# Mutating an antibody Fv against Chryseobacterium D-lactate dehydrogenase

The target was D-lactate dehydrogenase from Chryseobacterium, possibly just one domain of the enzyme. The site combined a strand and its adjoining loop with neighbouring helices, presenting exposed backbone, aromatic side chains and charges of both signs.

Target sequence: MKVIIYNINQEDKKLLALANRKKHKITIITSPLDETTVYFADSKDVVILTDHISPEIIELLSSLNIKYLLFDSDELSPAETSLIKNKGFTFIQIKNSDQKPKAFQIIDILDEWEKSDKDHSERK

Starting Fv: VH: EVQLLESGGGVVQPGGSLRLSCAASGFTFSRFSMNWVRQAPGRGLEWVSAIGVLGRKIYYADSVKGRFTISRDNSKNTLYLQMNSLRAEDTAVYYCAKLSPAEHGDELPPVLDYWGQGTLVTVSS VL: DIVMTQSPLSLPVTPGEPASISCRSSQSLLANDGDSYLDWYLQKPGQSPQLLIYLASKRFSGVPDRFSGSGSGTDFTLKISRVEAEDVGVYYCMQMFRTPHTFGQGTRLEIK

The two are predicted to dock like this:
């Protein structure tokens, strides 16, 4: 899948590259997701976020045919969740876990979404 | 091809005002953050201001804050700089520049990849 | 504001010889992502600036491989392995670490 990640730190960048093993095409944006950088996500399948997202940015992303959002943040409000769902995104929030590093959780989610897309396309 | 064309420069007295325009073509203007950078005659480059795609994230250099106003009209593919309370030290060639992701590699930082030809502002009595 | 200091300010070279330009920042440009946010520009005579190097060491599209950048944190270097006549102009370093963004004073490269 074509994946874009905003505002990732050096340790997480290294772990994600190790976990990914060149499986997904991961693009790193070295700035936060805001109106300066939102259109860098054009033509991507998945946006990975480490910060809150404003309603205006959700609206702009919805115009780019983004299918999936992955949140690496500790909270989304019920209002934020409802807005994201209403725009037609499929999304998951990753929580910290002692059982698996989040870089590997991200790759598992990407693999699951890629498999789901392939199964749907083959049934047509 | 990307093209940026500045206009609206001229001679003005101290305390006066000018409005600069930057006409954009060859790319989807509404999808890119835009910047102003200036160069005093025989001097180096100075970053002036930046504006996001919605016109809401706006930044200024301290030397112009409160006197200059950056804006954009996405329906006209045009960037603006309203300059008020002009001073002699504002005399410069003013460039508009496009902020884009760098095109190669796994990390694509924002860079100023295309610049216009500039318009001269002269502030003198 | 982050102050950017270039040396030398004037650099006469013979065609075919190497050239080296230093840039220092008053504060570290090294971000949490492990990259240093330092760009290099060339302004040829009568032209607008053009991007050469970003993230201290990465060549922008279409830039010849005789240009290279190095350094991290506060100390950065631009090198030209063999200077050509078309390389004449003023070279600027620029920090992209935080607003307000700032440039070095420029290094004028001239053919002697």
């Amino acid at each position: 899948m074509k994946v874009i990640i905003y505002n990732i730190n050096q340790e997480d960048k290294k772990l994600l590259a190790l976990a990914n093993r060149k499986k997904h095409k991961i693009t790193i944006i070295t700035s936060p997701l805001d109106e300066t950088t939102v259109y860098f996500a054009d033509s991507k399948d998945v946006v990975i976020l480490t910060d809150h997202i404003s309603p205006e940015i959700i609206e702009l992303l919805s115009s780019l045919n983004i299918k999936y959002l992955l949140f690496d943040s500790d909270e989304l409000s019920p209002a934020e969740t409802s807005l994201i769902k209403n725009k037609g995104f499929t999304f998951i929030q990753i929580k910290n876990s002692d059982q698996k590093p989040k870089a590997f959780q991200i790759i598992d989610i990407l693999d699951e979404w890629e498999k789901s897309d392939k199964d749907h396309s083959e049934r047509k | 091809e990307v093209q940026l064309l500045e206009s609206g420069g001229g001679v003005v007295q101290p305390g006066g005002s000018l409005r600069l325009s930057c006409a954009a073509s060859g790319f989807t203007f509404s999808r890119f953050s835009m910047n102003w950078v200036r160069q005093a005659p025989g001097r180096g480059l100075e970053w002036v201001s930046a504006i996001g795609v919605l016109g809401r994230k706006i930044y200024y250099a301290d030397s112009v804050k409160g006197r200059f106003t950056i804006s954009r009209d996405n329906s006209k593919n045009t960037l603006y700089l309203q300059m008020n309370s002009l001073r002699a030290e504002d005399t410069a060639v003013y460039y508009c520049a496009k902020l884009s992701p760098a095109e190669h590699g796994d990390e694509l930082p924002p860079v100023l990849d295309y610049w216009g030809q500039g318009t001269l502002v002269t502030v003198s009595s | 504001d982050i102050v950017m200091t270039q040396s030398p300010l004037s650099l006469p070279v013979t065609p075919g010889e190497p050239a080296s330009i230093s840039c220092r920042s008053s504060q570290s440009l090294l971000a949490n992502d492990g990259d240093s946010y330092l760009d290099w520009y060339l302004q040829k005579p009568g032209q607008s600036p053009q991007l050469l190097i970003y993230l201290a060491s990465k060549r922008f599209s279409g830039v010849p491989d005789r240009f290279s950048g190095s350094g991290s944190g506060t100390d950065f270097t631009l090198k030209i392995s063999r200077v050509e006549a078309e390389d004449v102009g003023v070279y600027y370093c620029m920090q992209m670490f935080r607003t307000p963004h700032t440039f070095g004073q420029g290094t004028r490269l001239e053919i002697k």

Nothing was tested at the bench: all structures and effects on binding came from computation. Numbering is sequential along each chain. Antibody residues are labelled heavy or light, and all others belong to the target.

In the starting model, heavy CDR-H2 wrapped around E35, while heavy R31 lay against Y39 and paired with D42. Heavy CDR-H3 ran along the strand at I28 and covered F40, and light CDR-L1 reached Q10, K13 and T30. Each mutant was compared with the parent sequence, meaning the best design up to that point.

## Heavy S100N

What heavy S100N did to predicted binding, relative to the parent sequence, was reduce it sharply. The serine, in CDR-H3, had only grazed F40, yet with asparagine the complex could not be modelled reliably. So slight a contact did not explain the loss, though an effect on loop shape was possible. The mutation was dropped.

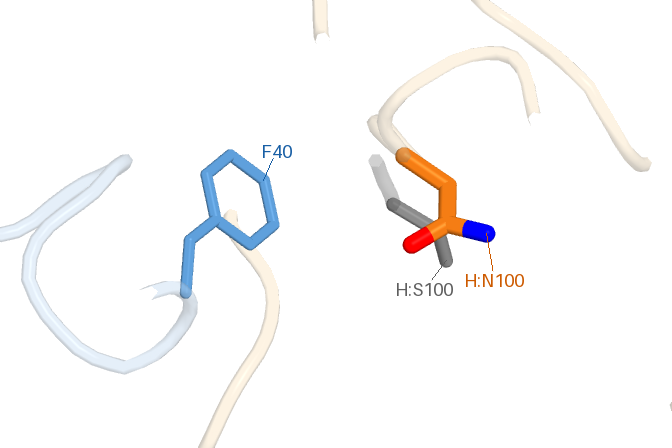
Heavy S100N beside target F40, with the old side chain in gray, the new one in orange and target residues in blue. The close-ups each come from a single predicted structure, whose polar contacts are dashed; the text goes by what most predictions agree on, which may be fewer bonds.

## Light Y37M

When light Y37M was introduced, predicted binding improved greatly. The CDR-L1 tyrosine had rested against T30 and hydrogen bonded to both its side chain and backbone, whereas methionine only brushed T30 and S31. Elsewhere, heavy P110 settled against S31, and light N32 gained contact with N9 and a hydrogen bond to the N7 backbone.

The rigid ring may have been holding the neighbouring loops away from the target, at a cost greater than its hydrogen bonds were worth. This mutant became the parent sequence.

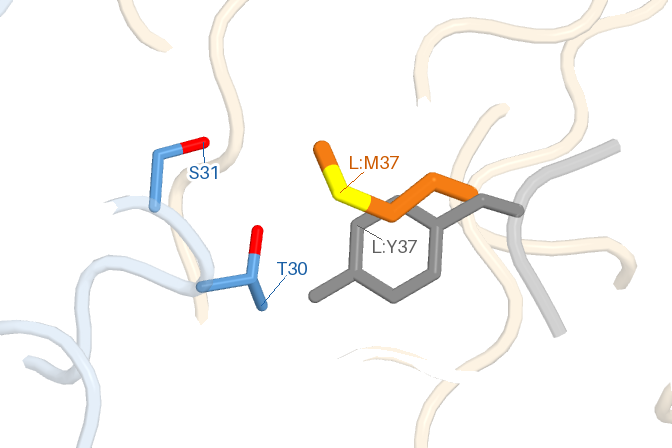
Light Y37M with target T30 and S31.

## Heavy R56T

In the heavy R56T mutant, modelled recognition of the target was about equal to that of the parent sequence. This CDR-H2 position traded a salt bridge with E56 for a hydrogen bond to E35. Either the new bond compensated or the salt bridge was worth little, as is common for solvent-exposed ion pairs. Arginine stayed.

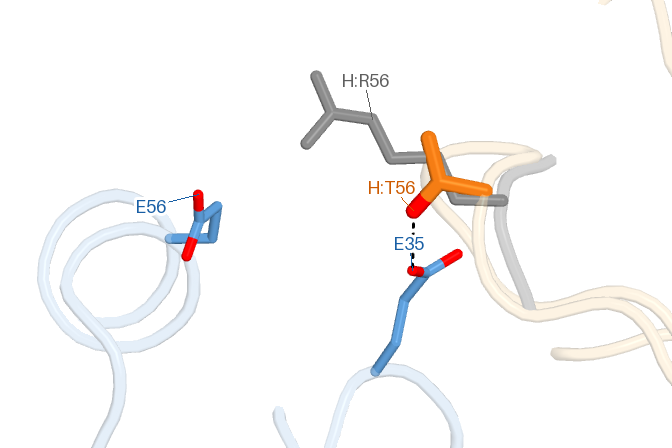
Heavy R56T with target E35 and E56.

## Heavy R31L/L54Y and light D33Y

The predicted effect of heavy R31L/L54Y with light D33Y was a large loss of binding, and no dependable placement emerged. In the parent sequence, heavy R31 had paired with D42, and heavy L54 had lain against E35 and L60. Light D33 had formed a backbone hydrogen bond with I8 and a salt bridge with K13.

Removing complementary charges while adding bulky rings could have upset several patches at once, but no single mutation could be blamed. None was kept.

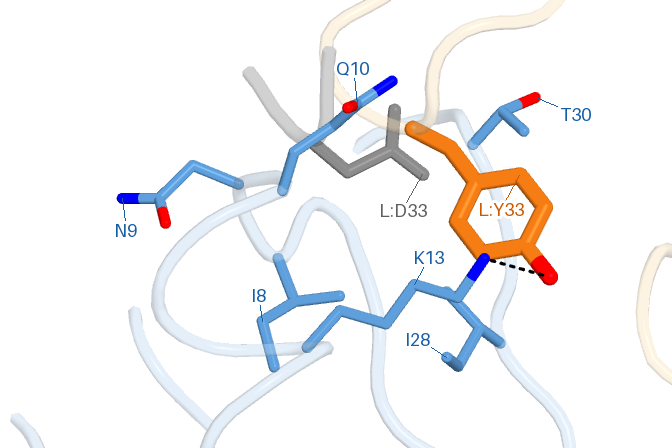
Light D33Y with target I8, N9, Q10, K13, I28 and T30.

## Heavy G52R and light D33E/M37H

With heavy G52R and light D33E/M37H introduced, predicted binding was much weaker, and the model gave no trustworthy arrangement. Heavy G52 had sat just next to E35 and T36, where arginine may not have fitted. Light D33E kept the charge facing K13 but lengthened its reach, and light M37H put a ring back near T30. Any of these could have been responsible, and all were discarded.

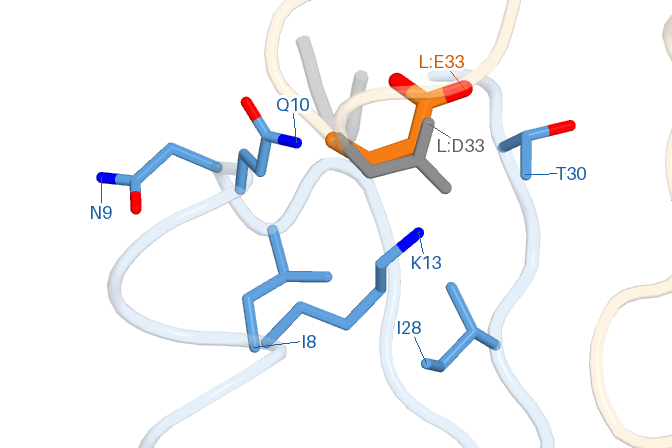
Light D33E with target I8, N9, Q10, K13, I28 and T30.

## Heavy P110V and light D33Q

In the mutant carrying heavy P110V and light D33Q, computed recognition was poorer than in the parent sequence. Valine kept the proline's contact with F40 but lost S31. Glutamine gave up the I8 backbone bond and K13 salt bridge, instead touching T30 and hydrogen bonding with K13 through backbone.

Light N32 also lost its bond to N7, and light D35 its pairing with K13. New contacts from heavy L108 to I29 and T30 apparently did not make up for the loosened CDR-L1. The parent sequence was retained.

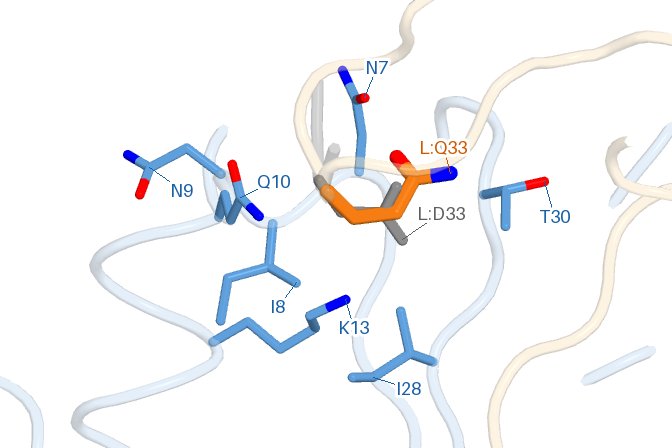
Light D33Q with target N7, I8, N9, Q10, K13, I28 and T30.

## Heavy S33A/K57L and light N32R

What heavy S33A/K57L with light N32R did to predicted binding was improve it. Light R32 kept the asparagine's contacts with N7, N9 and Q10, lay along N7 and I8, and reached further to hydrogen bond with T50 and pair with D51. Arginine suited such a spot, having a long aliphatic stem and a charged tip.

Heavy A33 touched T36 as serine had. Heavy L57 added contact with D34 and a backbone bond to E35, and heavy V53 gained a backbone-to-backbone bond with E35. The individual contributions were not separated, and all three mutations were carried forward.

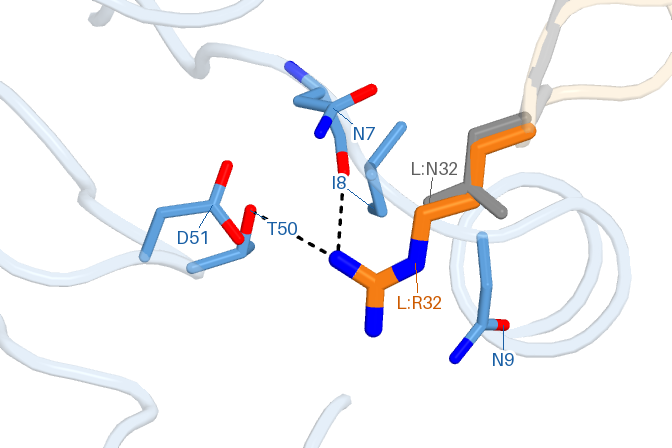
Light N32R with target N7, I8, N9, T50 and D51.

## Heavy D106G/P109A

When heavy D106G/P109A was introduced, modelled binding improved. Glycine preserved the backbone hydrogen bond with I28, which needed no aspartate side chain, and alanine touched T30 more lightly than proline had. Heavy E103 now hydrogen bonded to T27 and heavy L108 met I29, although light D33 lost some close contact with K13.

A more flexible CDR-H3 may have settled better along the strand. The pair joined the parent sequence.

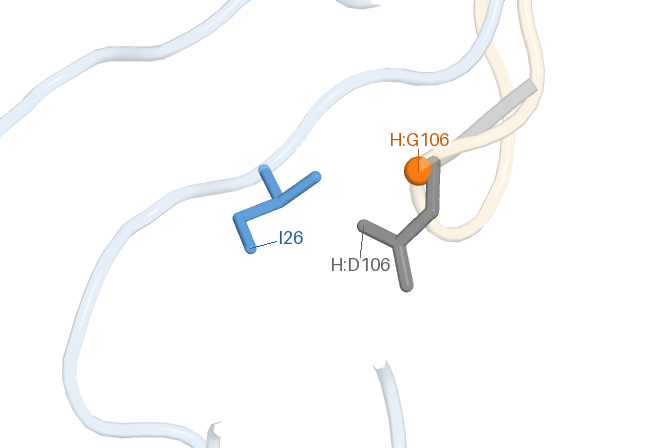
Heavy D106G with target I26.

## Heavy G52S and light D33Y

In the mutant combining heavy G52S and light D33Y, predicted recognition fell below that of the parent sequence. Serine made its own hydrogen bond to E35, but heavy V53 and L57 lost their backbone bonds to that residue. Tyrosine lay against I8, I29 and T30, without the aspartate's I8 backbone bond or K13 salt bridge.

Both sites seemed to have exchanged well-placed polar interactions for less useful ones, despite a new salt bridge between heavy E103 and K44. Neither mutation was kept.

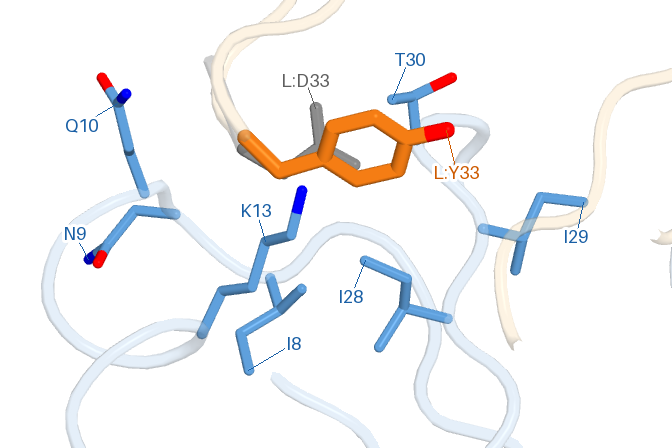
Light D33Y with target I8, N9, Q10, K13, I28, I29 and T30.

## Heavy P101T/E103Q

The computed effect of heavy P101T/E103Q was to reduce binding. Threonine still touched F40, but glutamine lost the hydrogen bond to T27 and only skimmed it. Heavy L108 came away from F40, while heavy P110 gained I29. Proline may have been bracing the loop over the aromatic ring, although this pair could not establish that. The mutant was set aside.

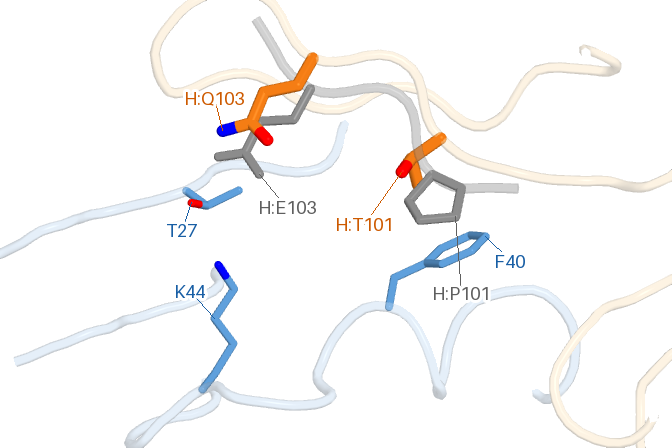
Heavy P101T/E103Q with target T27, F40 and K44.

## Heavy E103Q/L108V and light D35N

When heavy E103Q/L108V and light D35N were introduced, predicted binding was essentially unchanged. Heavy Q103 again lacked the T27 hydrogen bond. Heavy V108 no longer reached F40 but kept T27, I29 and the backbone bonds with I28 and T30. Light N35 could not form the K13 salt bridge, and light D33 also lost its own, gaining a hydrogen bond to T30.

These side-chain contacts thus looked dispensable while the strand pairing held. That cast suspicion on heavy P101T in the previous mutant, without proving it responsible. The parent sequence stayed.

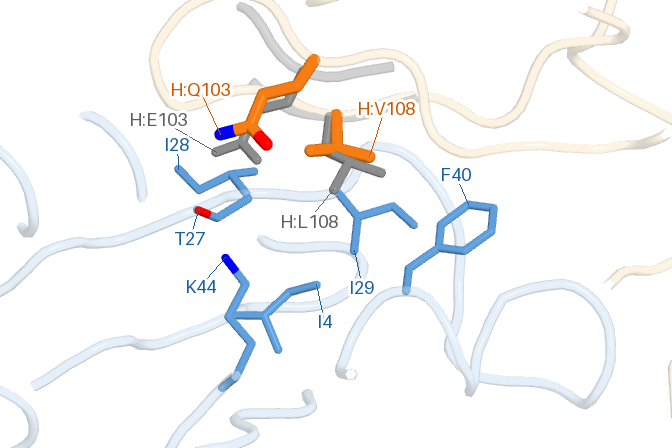
Heavy E103Q/L108V with target I4, T27, I28, I29, F40 and K44.

## Heavy S100W and light A31N

In the mutant with heavy S100W and light A31N, modelled recognition was poorer than in the parent sequence. Tryptophan, for all its size, touched F40 only faintly, like serine. Light N31 moved closer to T30 and hydrogen bonded to its backbone, while heavy P110 lost S31.

The cause was unclear from these contacts. Bulk alone was a poor explanation at heavy position 100, since the smaller asparagine had done more harm in the starting design. Both mutations were dropped.

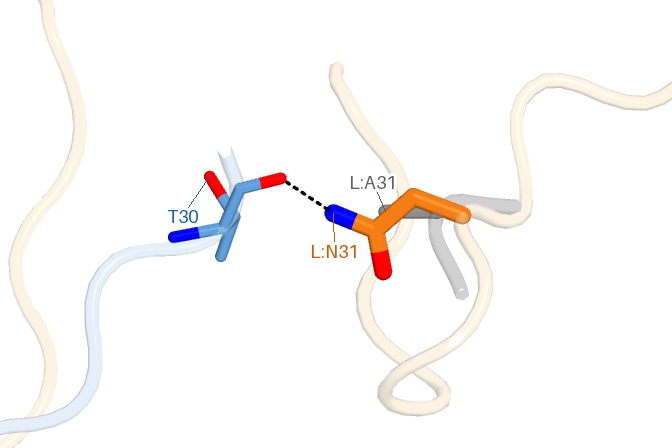
Light A31N with target T30.

## Heavy G52T/V53I and light L55T

What heavy G52T/V53I with light L55T did to predicted binding was reduce it greatly. Heavy T52 hydrogen bonded to E35, and heavy I53 added contact with T36 but lost the backbone-to-backbone bond with E35. Heavy G55 and R56 also lost their bonds to E35, and heavy L54 left L60. In CDR-L2, light T55 no longer held the leucine's contact with T30.

As in the heavy G52S mutant, a side chain at that position coincided with a disrupted backbone network, suggesting crowding around E35. Nothing was carried forward.

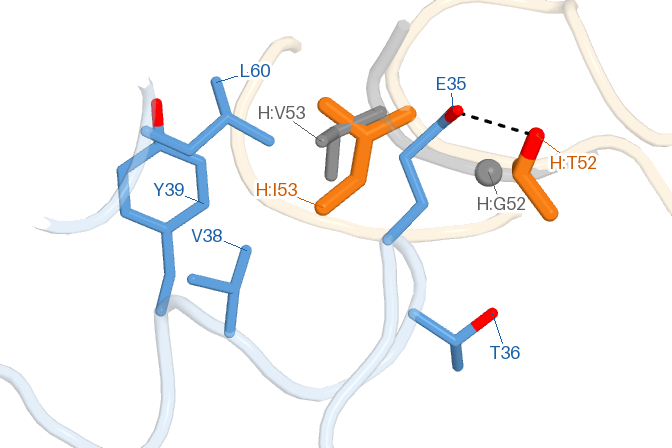
Heavy G52T/V53I with target E35, T36, V38, Y39 and L60.

## Heavy R56K

When heavy R56K was introduced, computed binding stayed about the same. Lysine preserved both the backbone bond to E35 and the salt bridge with E56. Together with the threonine result, this suggested a tolerant position. Arginine was retained.

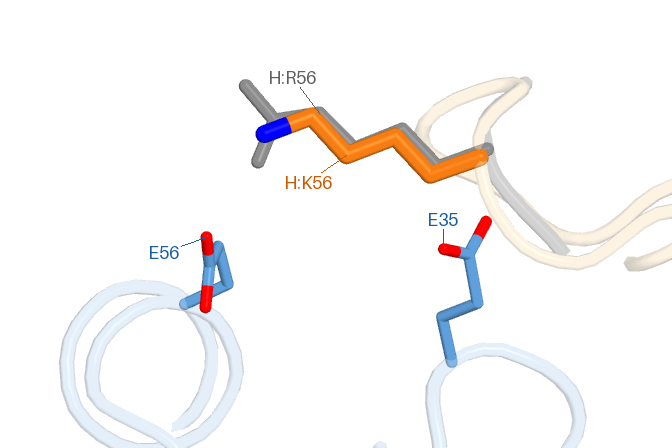
Heavy R56K with target E35 and E56.

## The final design

The best design carried heavy S33A/K57L/D106G/P109A and light N32R/Y37M. It was predicted to bind far better than the starting Fv, with a confidently modelled interface.

Final Fv: VH: EVQLLESGGGVVQPGGSLRLSCAASGFTFSRFAMNWVRQAPGRGLEWVSAIGVLGRLIYYADSVKGRFTISRDNSKNTLYLQMNSLRAEDTAVYYCAKLSPAEHGGELAPVLDYWGQGTLVTVSS VL: DIVMTQSPLSLPVTPGEPASISCRSSQSLLARDGDSMLDWYLQKPGQSPQLLIYLASKRFSGVPDRFSGSGSGTDFTLKISRVEAEDVGVYYCMQMFRTPHTFGQGTRLEIK

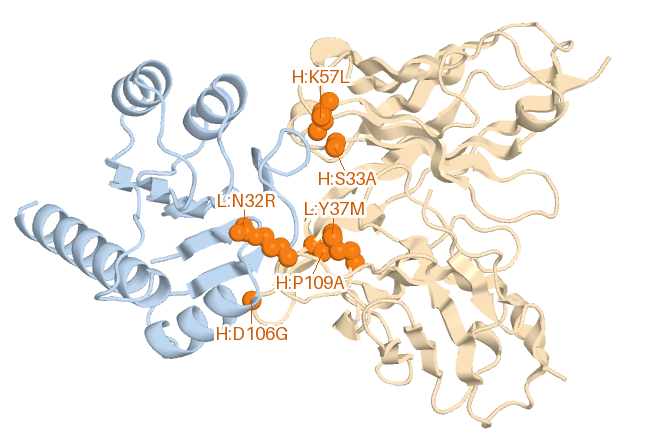
The final complex, with the target in pale blue, the binder in pale orange and side chains that differ from the start as orange spheres.

## What this target wants from a binder

The predictions favored backbone hydrogen bonding in two places: heavy residues 53 to 57 around E35, and heavy G106 and L108 along I28 and T30. They leaned toward glycine at heavy 52, and toward nonpolar side chains over Y39 (heavy V53), L60 (heavy L54) and F40 (heavy P101 and P110). Heavy R31 supplied a positive charge opposite D42.

On the light chain, methionine was clearly favored over tyrosine at 37. The best models also had a long arginine at 32, reaching from N7 to T50, and a short aspartate at 33, near I8 and K13.

The changes to avoid were asparagine at heavy 100 and, less certainly because they were only tried in combinations, any replacement of heavy G52 or light D33. Heavy 56 was forgiving, and some salt bridges could be lost at little predicted cost. Overall, the predictions favored side chains that let the loops sit close to the target, even when those side chains made few contacts themselves.